# Editing a nanobody against a Verrucomicrobiota NTF2 family protein

The target is a nuclear transport factor 2 family protein from Verrucomicrobiota: MDTNNTISLPAVVASFLGAANRFDAVAAAACFTSDATFRDNGREFIGTAAIERLMTESNEVRPHITVTSAKVDGTTAGIVGTVVGNFPESPVELDFEFQLQDGKISQLTVS

The starting nanobody, numbered sequentially rather than by an antibody scheme: QVQLQESGGGLVQPGGSLRLSCAASGTLLFLRDLGWYRQAPGKERELVASIDPFGDTNYAESVEGRFTISRDNVKNTLYLQMNSLKPEDTAMYYCRDDYRDSWGQGTQVTVSS

Modelled complex:
Amino acid sequence: MDTNNTISLPAVVASFLGAANRFDAVAAAACFTSDATFRDNGREFIGTAAIERLMTESNEVRPHITVTSAKVDGTTAGIVGTVVGNFPESPVELDFEFQLQDGKISQLTVS
Amino acid sequence: QVQLQESGGGLVQPGGSLRLSCAASGTLLFLRDLGWYRQAPGKERELVASIDPFGDTNYAESVEGRFTISRDNVKNTLYLQMNSLKPEDTAMYYCRDDYRDSWGQGTQVTVSS
């Protein structure tokens, strides 16, 4: 249905991406619900403390996420992002799937 | 596709040191549960050292204090620093991404006088 006119992001998703691109793990983790899950490569990390620690570790490669497309459907936001950083396979294209609850992220799946 | 390539093995005298490397392509190591395993002839592969996405490490009792696992996220490379090597450390050493069940081809470490 939506095409070129559906490019806005939910506020919390935009806040998360901004914090991630500033390498601010505390601010990025604060965008999540207290029991939120982060899923990557079949592994699941639960809670903001675990998410903050994971973000802290990933910031070593100074990743920068540029959104190339987005689709928002109710409480779900899917984005495609190009990630550039200090790693050999840079740049990479990743899919970010957000589930939202009460203005926060309750689940993020990266694939 | 994920590819892991070990290097740094060789022949060394007891008490010597070696540093093994595992270069990854097709995956990013910094979000992975990674490990070094070894297999001596006629034995099962055994975990030597592991590192999780948070950087927390674990070691087999037989190598603790002598071996150090580390990860360089910028180089996308896993390392095993092996000090005070003993003949019992002789084995083929493999790196592995535990969640993807991916193995490298291995690098031979031989400790003999």
């Amino acid at each position: 249905m939506d095409t070129n006119n559906t490019i806005s992001l939910p506020a919390v998703v935009a806040s998360f991406l901004g914090a991630a691109n500033r390498f601010d793990a505390v601010a990025a983790a604060a965008c999540f619900t207290s029991d939120a899950t982060f899923r990557d490569n079949g592994r699941e990390f639960i809670g903001t403390a675990a998410i903050e620690r994971l973000m802290t570790e990933s910031n070593e490669v100074r990743p920068h996420i540029t959104v190339t497309s987005a689709k928002v459907d109710g409480t779900t936001a899917g984005i495609v992002g190009t990630v550039v950083g200090n790693f050999p396979e840079s740049p990479v294209e990743l899919d970010f799937e957000f589930q939202l609850q009460d203005g926060k992220i309750s689940q993020l799946t990266v694939s | 596709q994920v590819q892991l390539q070990e290097s740094g093995g060789g022949l060394v005298q007891p008490g010597g040191s070696l540093r093994l490397s595992c270069a990854a392509s097709g995956t990013l190591l910094f979000l992975r549960d990674l490990g070094w395993y070894r297999q001596a002839p006629g034995k099962e592969r055994e975990l030597v050292a592991s590192i999780d996405p948070f950087g927390d490490t674990n070691y087999a009792e037989s190598v603790e204090g002598r071996f150090t696992i580390s990860r360089d996220n910028v180089k996308n490379t896993l390392y095993l620093q092996m000090n005070s090597l003993k003949p019992e450390d002789t084995a083929m050493y493999y790196c592995r991404d535990d969640y993807r069940d991916s193995w490298g081809q291995g690098t031979q470490v031989t400790v003999s006088s």

All structures and binding outcomes here are computed predictions, not laboratory measurements.

## Round 1

The binder's L31, in CDR1, rests against the target's L54. What does L31T do?

The modelled interaction is essentially unchanged, so the starting design remains the baseline. T31 hydrogen-bonds to the target's D40 but leaves L54, and the binder's F30 loses the target's V61. The polar gain may offset the hydrophobic losses.

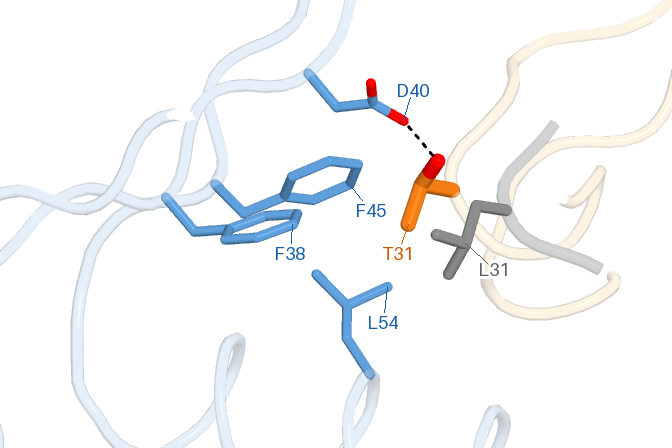
L31T near the target's D40, F45 and L54, with the old side chain gray, the new one orange and target residues blue. Throughout, dashed lines are the polar contacts of just the one model drawn; some don't hold up in repeat predictions, and the text doesn't count them.

## Round 2

In CDR3, the binder's Y99 lies against the target's R43. How does Y99D fare?

The modelled interaction gets weaker, and the edit is dropped. Although aspartate could pair with arginine, the binder has no reliably predicted placement, so contacts cannot explain the result.

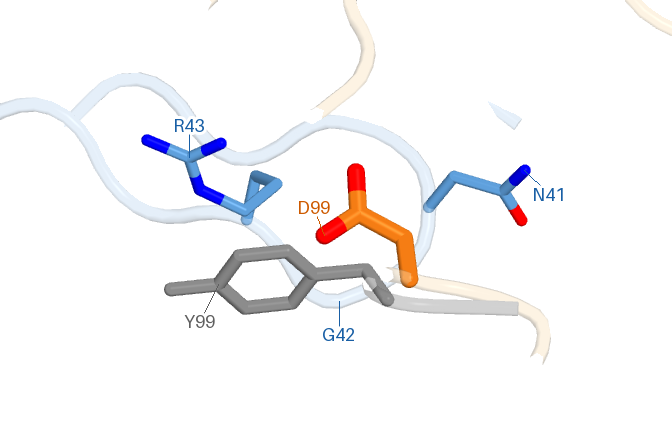
Y99D with the target's N41, G42 and R43.

## Round 3

What if the same tyrosine gives up its ring, which touches the target's R43, through Y99S?

The modelled interaction holds about level, and the baseline stands. S99 only grazes the target's N41, and the binder's R32 loses its salt bridge to the target's D40. Neither ring nor bridge appears essential.

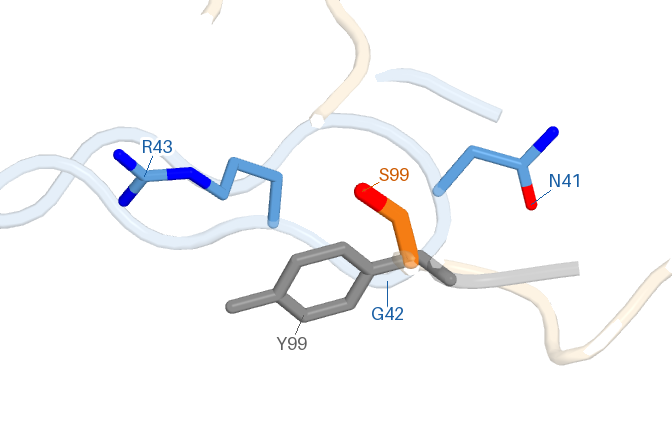
Y99S with the target's N41, G42 and R43.

## Round 4

The binder's L31 touches the target's L54, and its R100 hydrogen-bonds to the target's N41. What follows from L31S and R100I together?

The modelled interaction gets stronger, and the pair enters the baseline. S31 hydrogen-bonds to the target's D40 and touches F45, while I100 makes no lasting contact. The binder's F30 trades the target's V61 for L54, and its V74 reaches the target's E60. A small serine may leave room for F30, though neither edit can be credited alone.

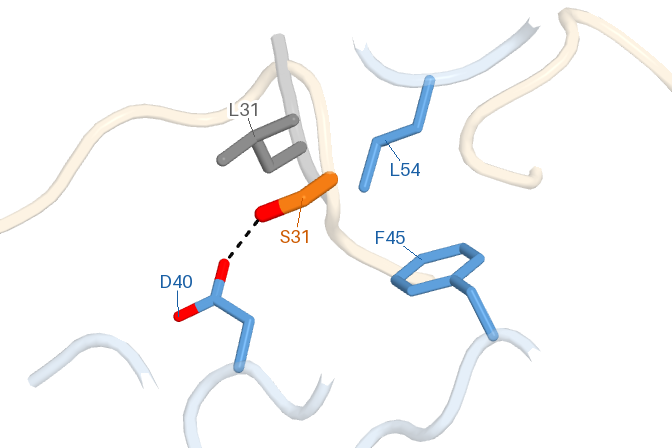
L31S with the target's D40, F45 and L54.

## Round 5

The binder's S31 now bonds to the target's D40 and touches F45. What does the extra methyl of S31T do?

It makes the modelled interaction weaker, so serine stays. T31 keeps the D40 bond but loses F45. The binder's F30, P53 and V74 also part from the target's L54, R43 and E60 respectively, suggesting that the branched side chain disturbs a close fit.

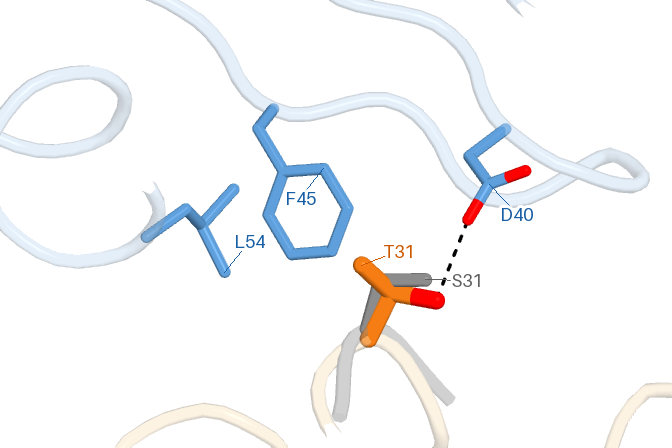
S31T with the target's D40, F45 and L54.

## Round 6

The binder's G55, in CDR2, has no consistent partner on the target. What comes of G55K?

The modelled interaction grows stronger, and K55 joins the baseline. It forms salt bridges with the target's E57 and E60, and the binder's D72 no longer sits near the like-charged E60. These changes plausibly outweigh two lost contacts: the binder's F54 backbone bond to the target's R53, and its V74 against E60.

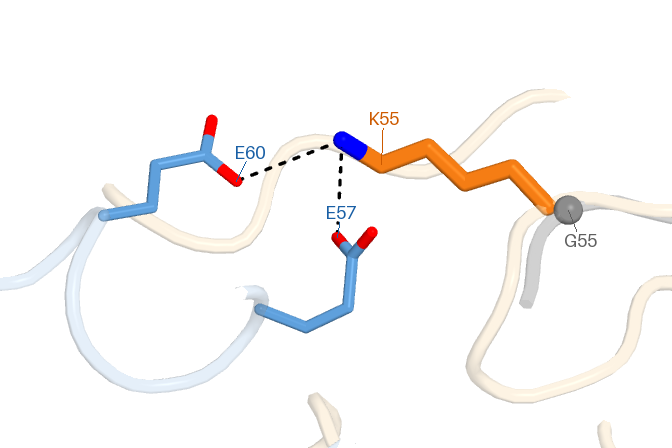
G55K with the target's E57 and E60.

## Round 7

In CDR1, the binder's L28 leans on the target's F87. How does L28P compare?

The modelled interaction comes out weaker, and leucine is retained. P28 still meets F87, but the binder's G26 loses its backbone hydrogen bond to the target's E89. Proline's constrained backbone may reshape the loop.

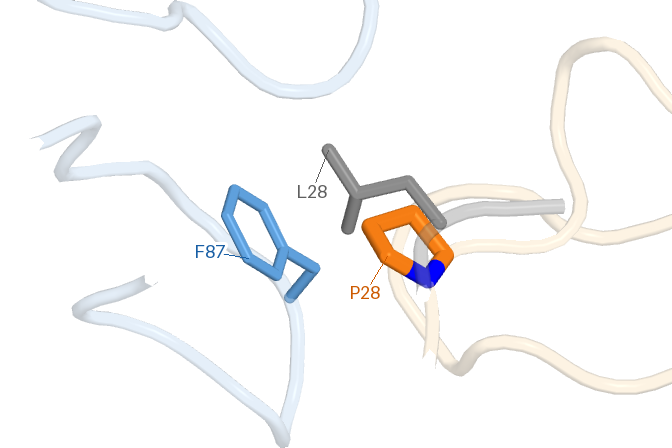
L28P with the target's F87.

## Round 8

In the baseline, the binder's R32 touches the target's N41. What is the effect of R32Q?

A stronger modelled interaction results, and Q32 is carried forward. It merely brushes the target's D40, N41 and R43, so contacts do not explain the gain. Removing a positive charge near R43 is one possibility.

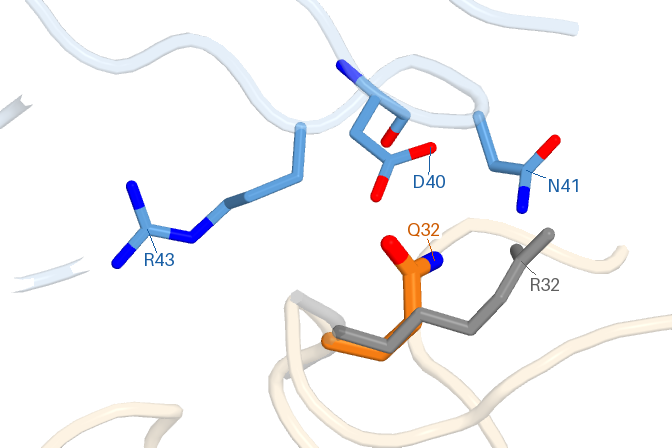
R32Q with the target's D40, N41 and R43.

## Round 9

The binder's Y99 lies against the target's G42 and R43, while its I100 has no regular partner. What do Y99N and I100R do together?

The modelled interaction gets stronger, and both enter the baseline. N99 keeps contact with R43, and the restored R100 again hydrogen-bonds to the target's N41. That bond may help, but the two contributions cannot be separated.

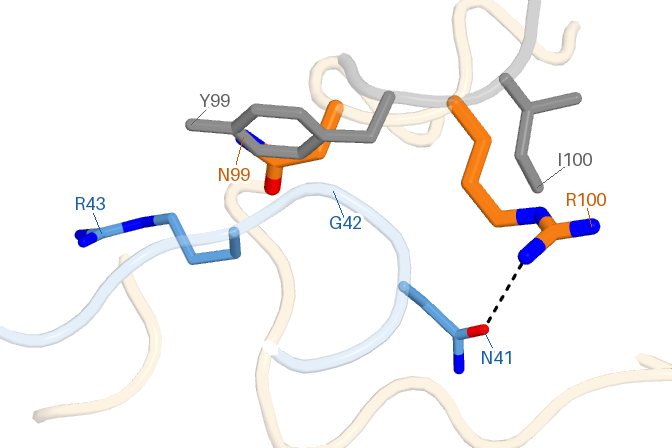
Y99N and I100R with the target's N41, G42 and R43.

## Round 10

The binder's S31 engages the target's D40 and F45, whereas its D101, in CDR3, makes no sustained contact. What happens with S31T plus D101G?

The pair leaves the modelled interaction weaker and is discarded. T31 keeps both partners and adds the target's L54, which the binder's F30 loses. The binder's N99 gains the target's G42, and G101 remains unengaged. Round 5 makes threonine the likelier cause.

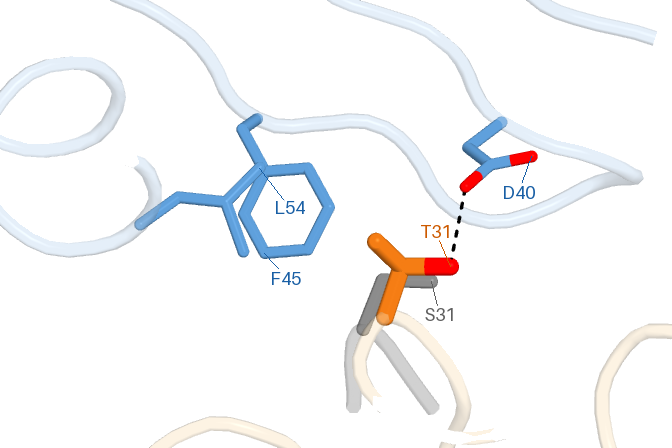
S31T with the target's D40, F45 and L54.

## Round 11

The binder's D33, in CDR1, forms a salt bridge with the target's R43, and its R100 bonds to the target's N41. How do D33Y and R100Q fare?

The modelled interaction becomes far weaker, and neither is kept. Y33 touches R43 without pairing charges, Q100 scarcely reaches N41, and the binder's P53 loses R43. New contacts from the binder's K55, R71 and N73 to the target's E57 do not compensate. Since round 4 tolerated losing R100, the broken D33 bridge is the main suspect, though it is not tested alone.

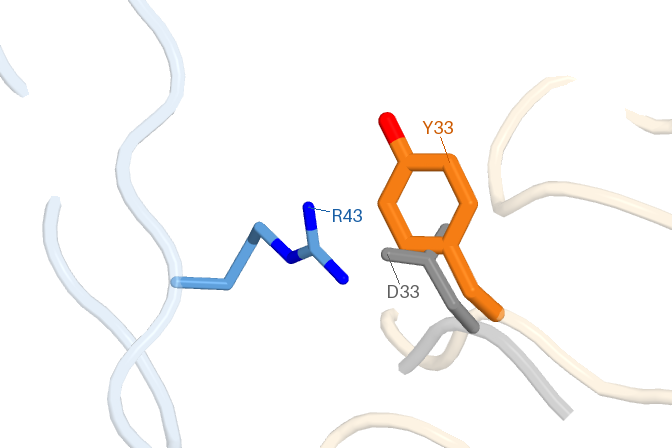
D33Y with the target's R43.

## Round 12

The binder's S31 meets the target's D40 and F45, and its F54, in CDR2, nestles against the target's F45, R53 and L54. What do S31Q and F54Y bring?

They give a much weaker modelled interaction, so the baseline stands. Q31 touches the target's D40 and L54 but moves its hydrogen bond to S58, while the binder's F30 loses both L54 and S58. Y54 keeps the ring contacts and bonds to the target's A50 backbone. The binder's L28 gains the target's E89, and its D56 pairs with the target's R53. Glutamine may displace F30, but tyrosine could share the blame.

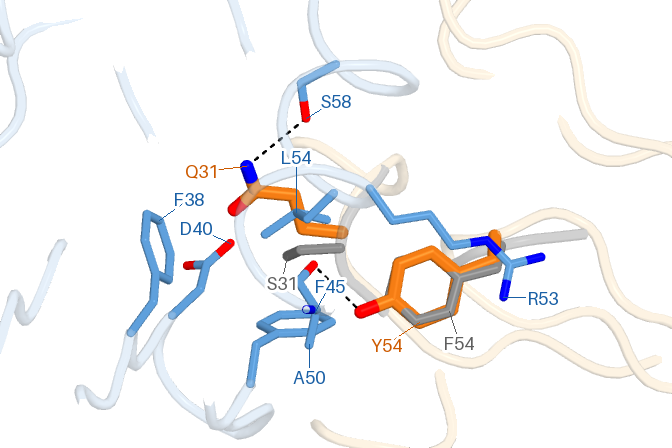
S31Q and F54Y with the target's D40, F45, A50, R53, L54 and S58.

## Round 13

The binder's L34, in CDR1, has no persistent target contact. Does L34V matter?

The modelled interaction stays much the same, and leucine remains. V34 is also out of contact, which probably explains the indifference.

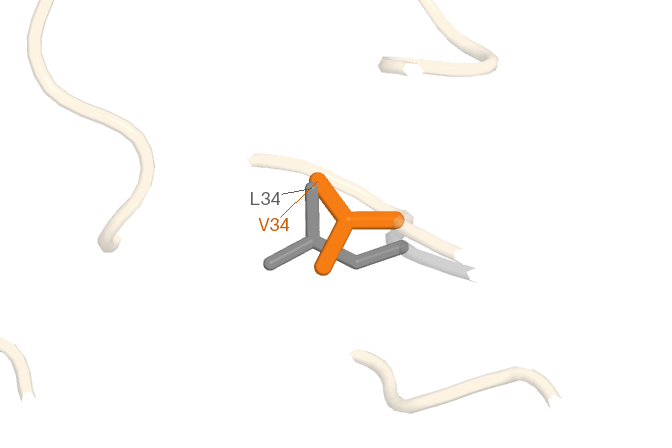
L34V, with no target residue close enough to draw.

## Round 14

With the binder's S31 still bonded to the target's D40 and touching F45, what does S31T alone do to the current baseline?

Once more the modelled interaction gets weaker, and serine stays. As in round 10, T31 adds the target's L54, the binder's F30 loses it, and the binder's N99 gains the target's G42. The D40 bond survives, so the cost probably lies in packing.

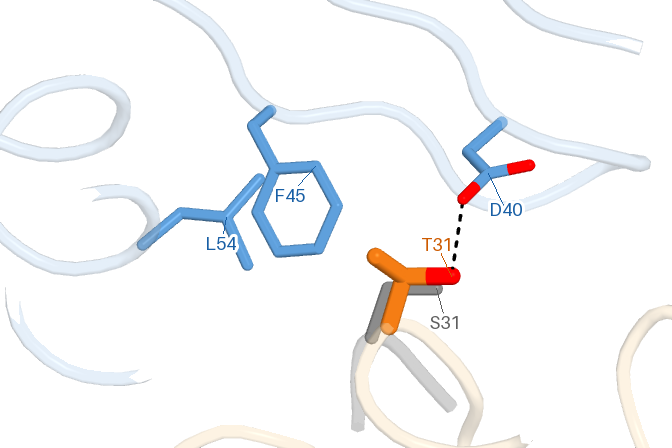
S31T with the target's D40, F45 and L54.

## Round 15

The binder's L28 sits against the target's F87. What does an aromatic ring do there, in L28F?

The modelled interaction turns weaker, and the edit is set aside. F28 keeps F87 and adds the target's V92, so the contacts offer no explanation. Touching more residues need not mean fitting better.

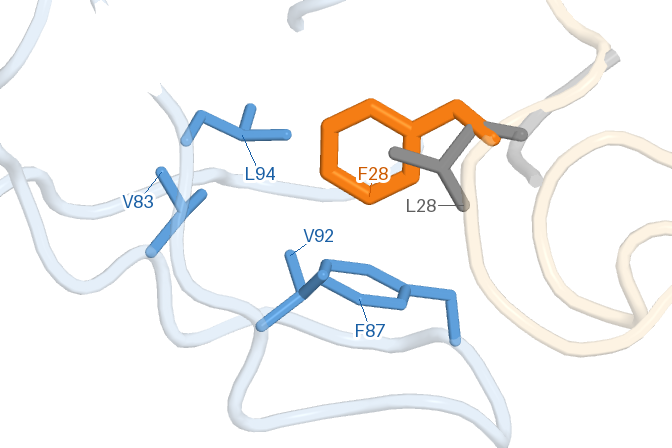
L28F with the target's V83, F87, V92 and L94.

## Round 16

The binder's D101 makes no dependable target contact. What does D101G do by itself?

The modelled interaction hardly moves, and the baseline is unchanged. G101 finds no partner either. Together with round 14, this points to S31T as the cause of round 10's decline.

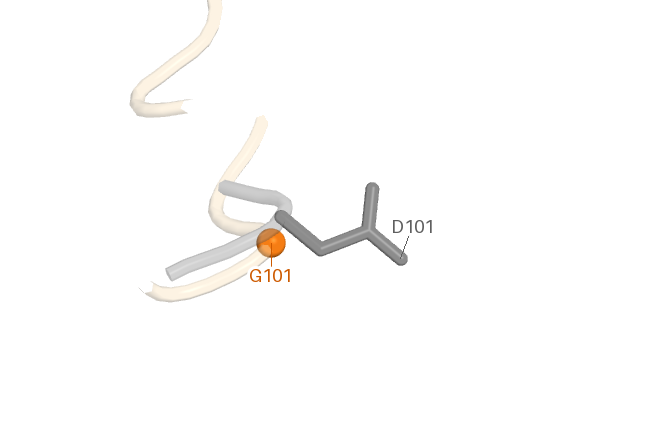
D101G, with no target residue close enough to draw.

## Round 17

In CDR2, the binder's P53 fits against the target's R43 and F45. What follows from P53G?

The modelled interaction gets far weaker, and proline stays. G53 leaves both partners and only skims the target's E57. The binder's F30 loses the target's L54, although its D56 gains a salt bridge with the target's R53. Glycine probably removes both a packing surface and the stiffness that positions the loop.

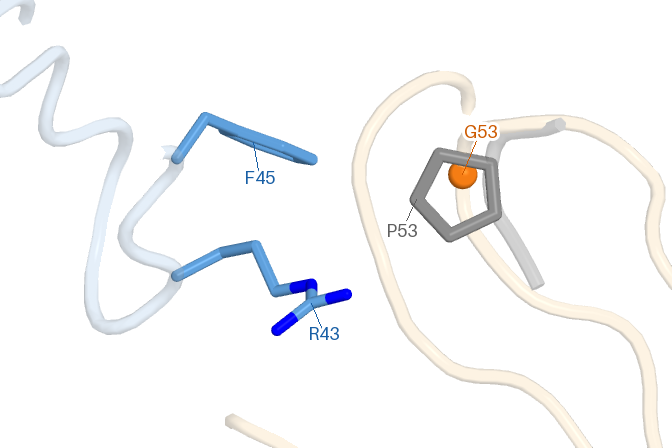
P53G with the target's R43 and F45.

## What the predictions favor

The best design is the baseline from round 9: QVQLQESGGGLVQPGGSLRLSCAASGTLLFSQDLGWYRQAPGKERELVASIDPFKDTNYAESVEGRFTISRDNVKNTLYLQMNSLKPEDTAMYYCRDDNRDSWGQGTQVTVSS

It carries L31S, R32Q, G55K and Y99N, with R100 restored. Its interface is confidently predicted, and its modelled interaction is far stronger than the starting design's.

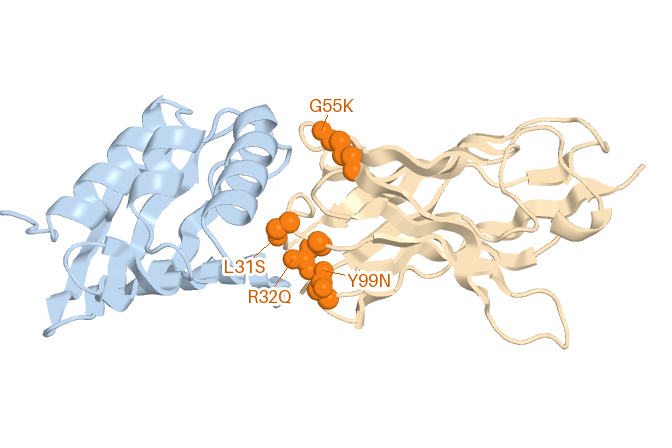
The final complex, with the target pale blue, the binder pale orange and side chains that differ from the start as orange spheres.

The predictions favor hydrophobic packing around the target's F45 and L54, supplied by the binder's F30, P53 and F54. Beside them, binder position 31 does best with serine, which bonds to the target's D40 and seems to leave F30 room. Leucine at binder position 28 suits the target's F87 better than proline or phenylalanine.

Around this core, the predictions favor complementary charges: the binder's K55 facing the target's E57 and E60 and, on less direct evidence, its D33 facing the target's R43. Glutamine is preferred to arginine at binder position 32, and the binder's N99 and R100 together suit the target's N41 to R43 stretch.

They disfavor threonine in place of the binder's S31, glycine at 53 and aspartate at 99, along with the pairs D33Y with R100Q and S31Q with F54Y. Extra contacts are a poor guide when they come at the expense of the existing fit.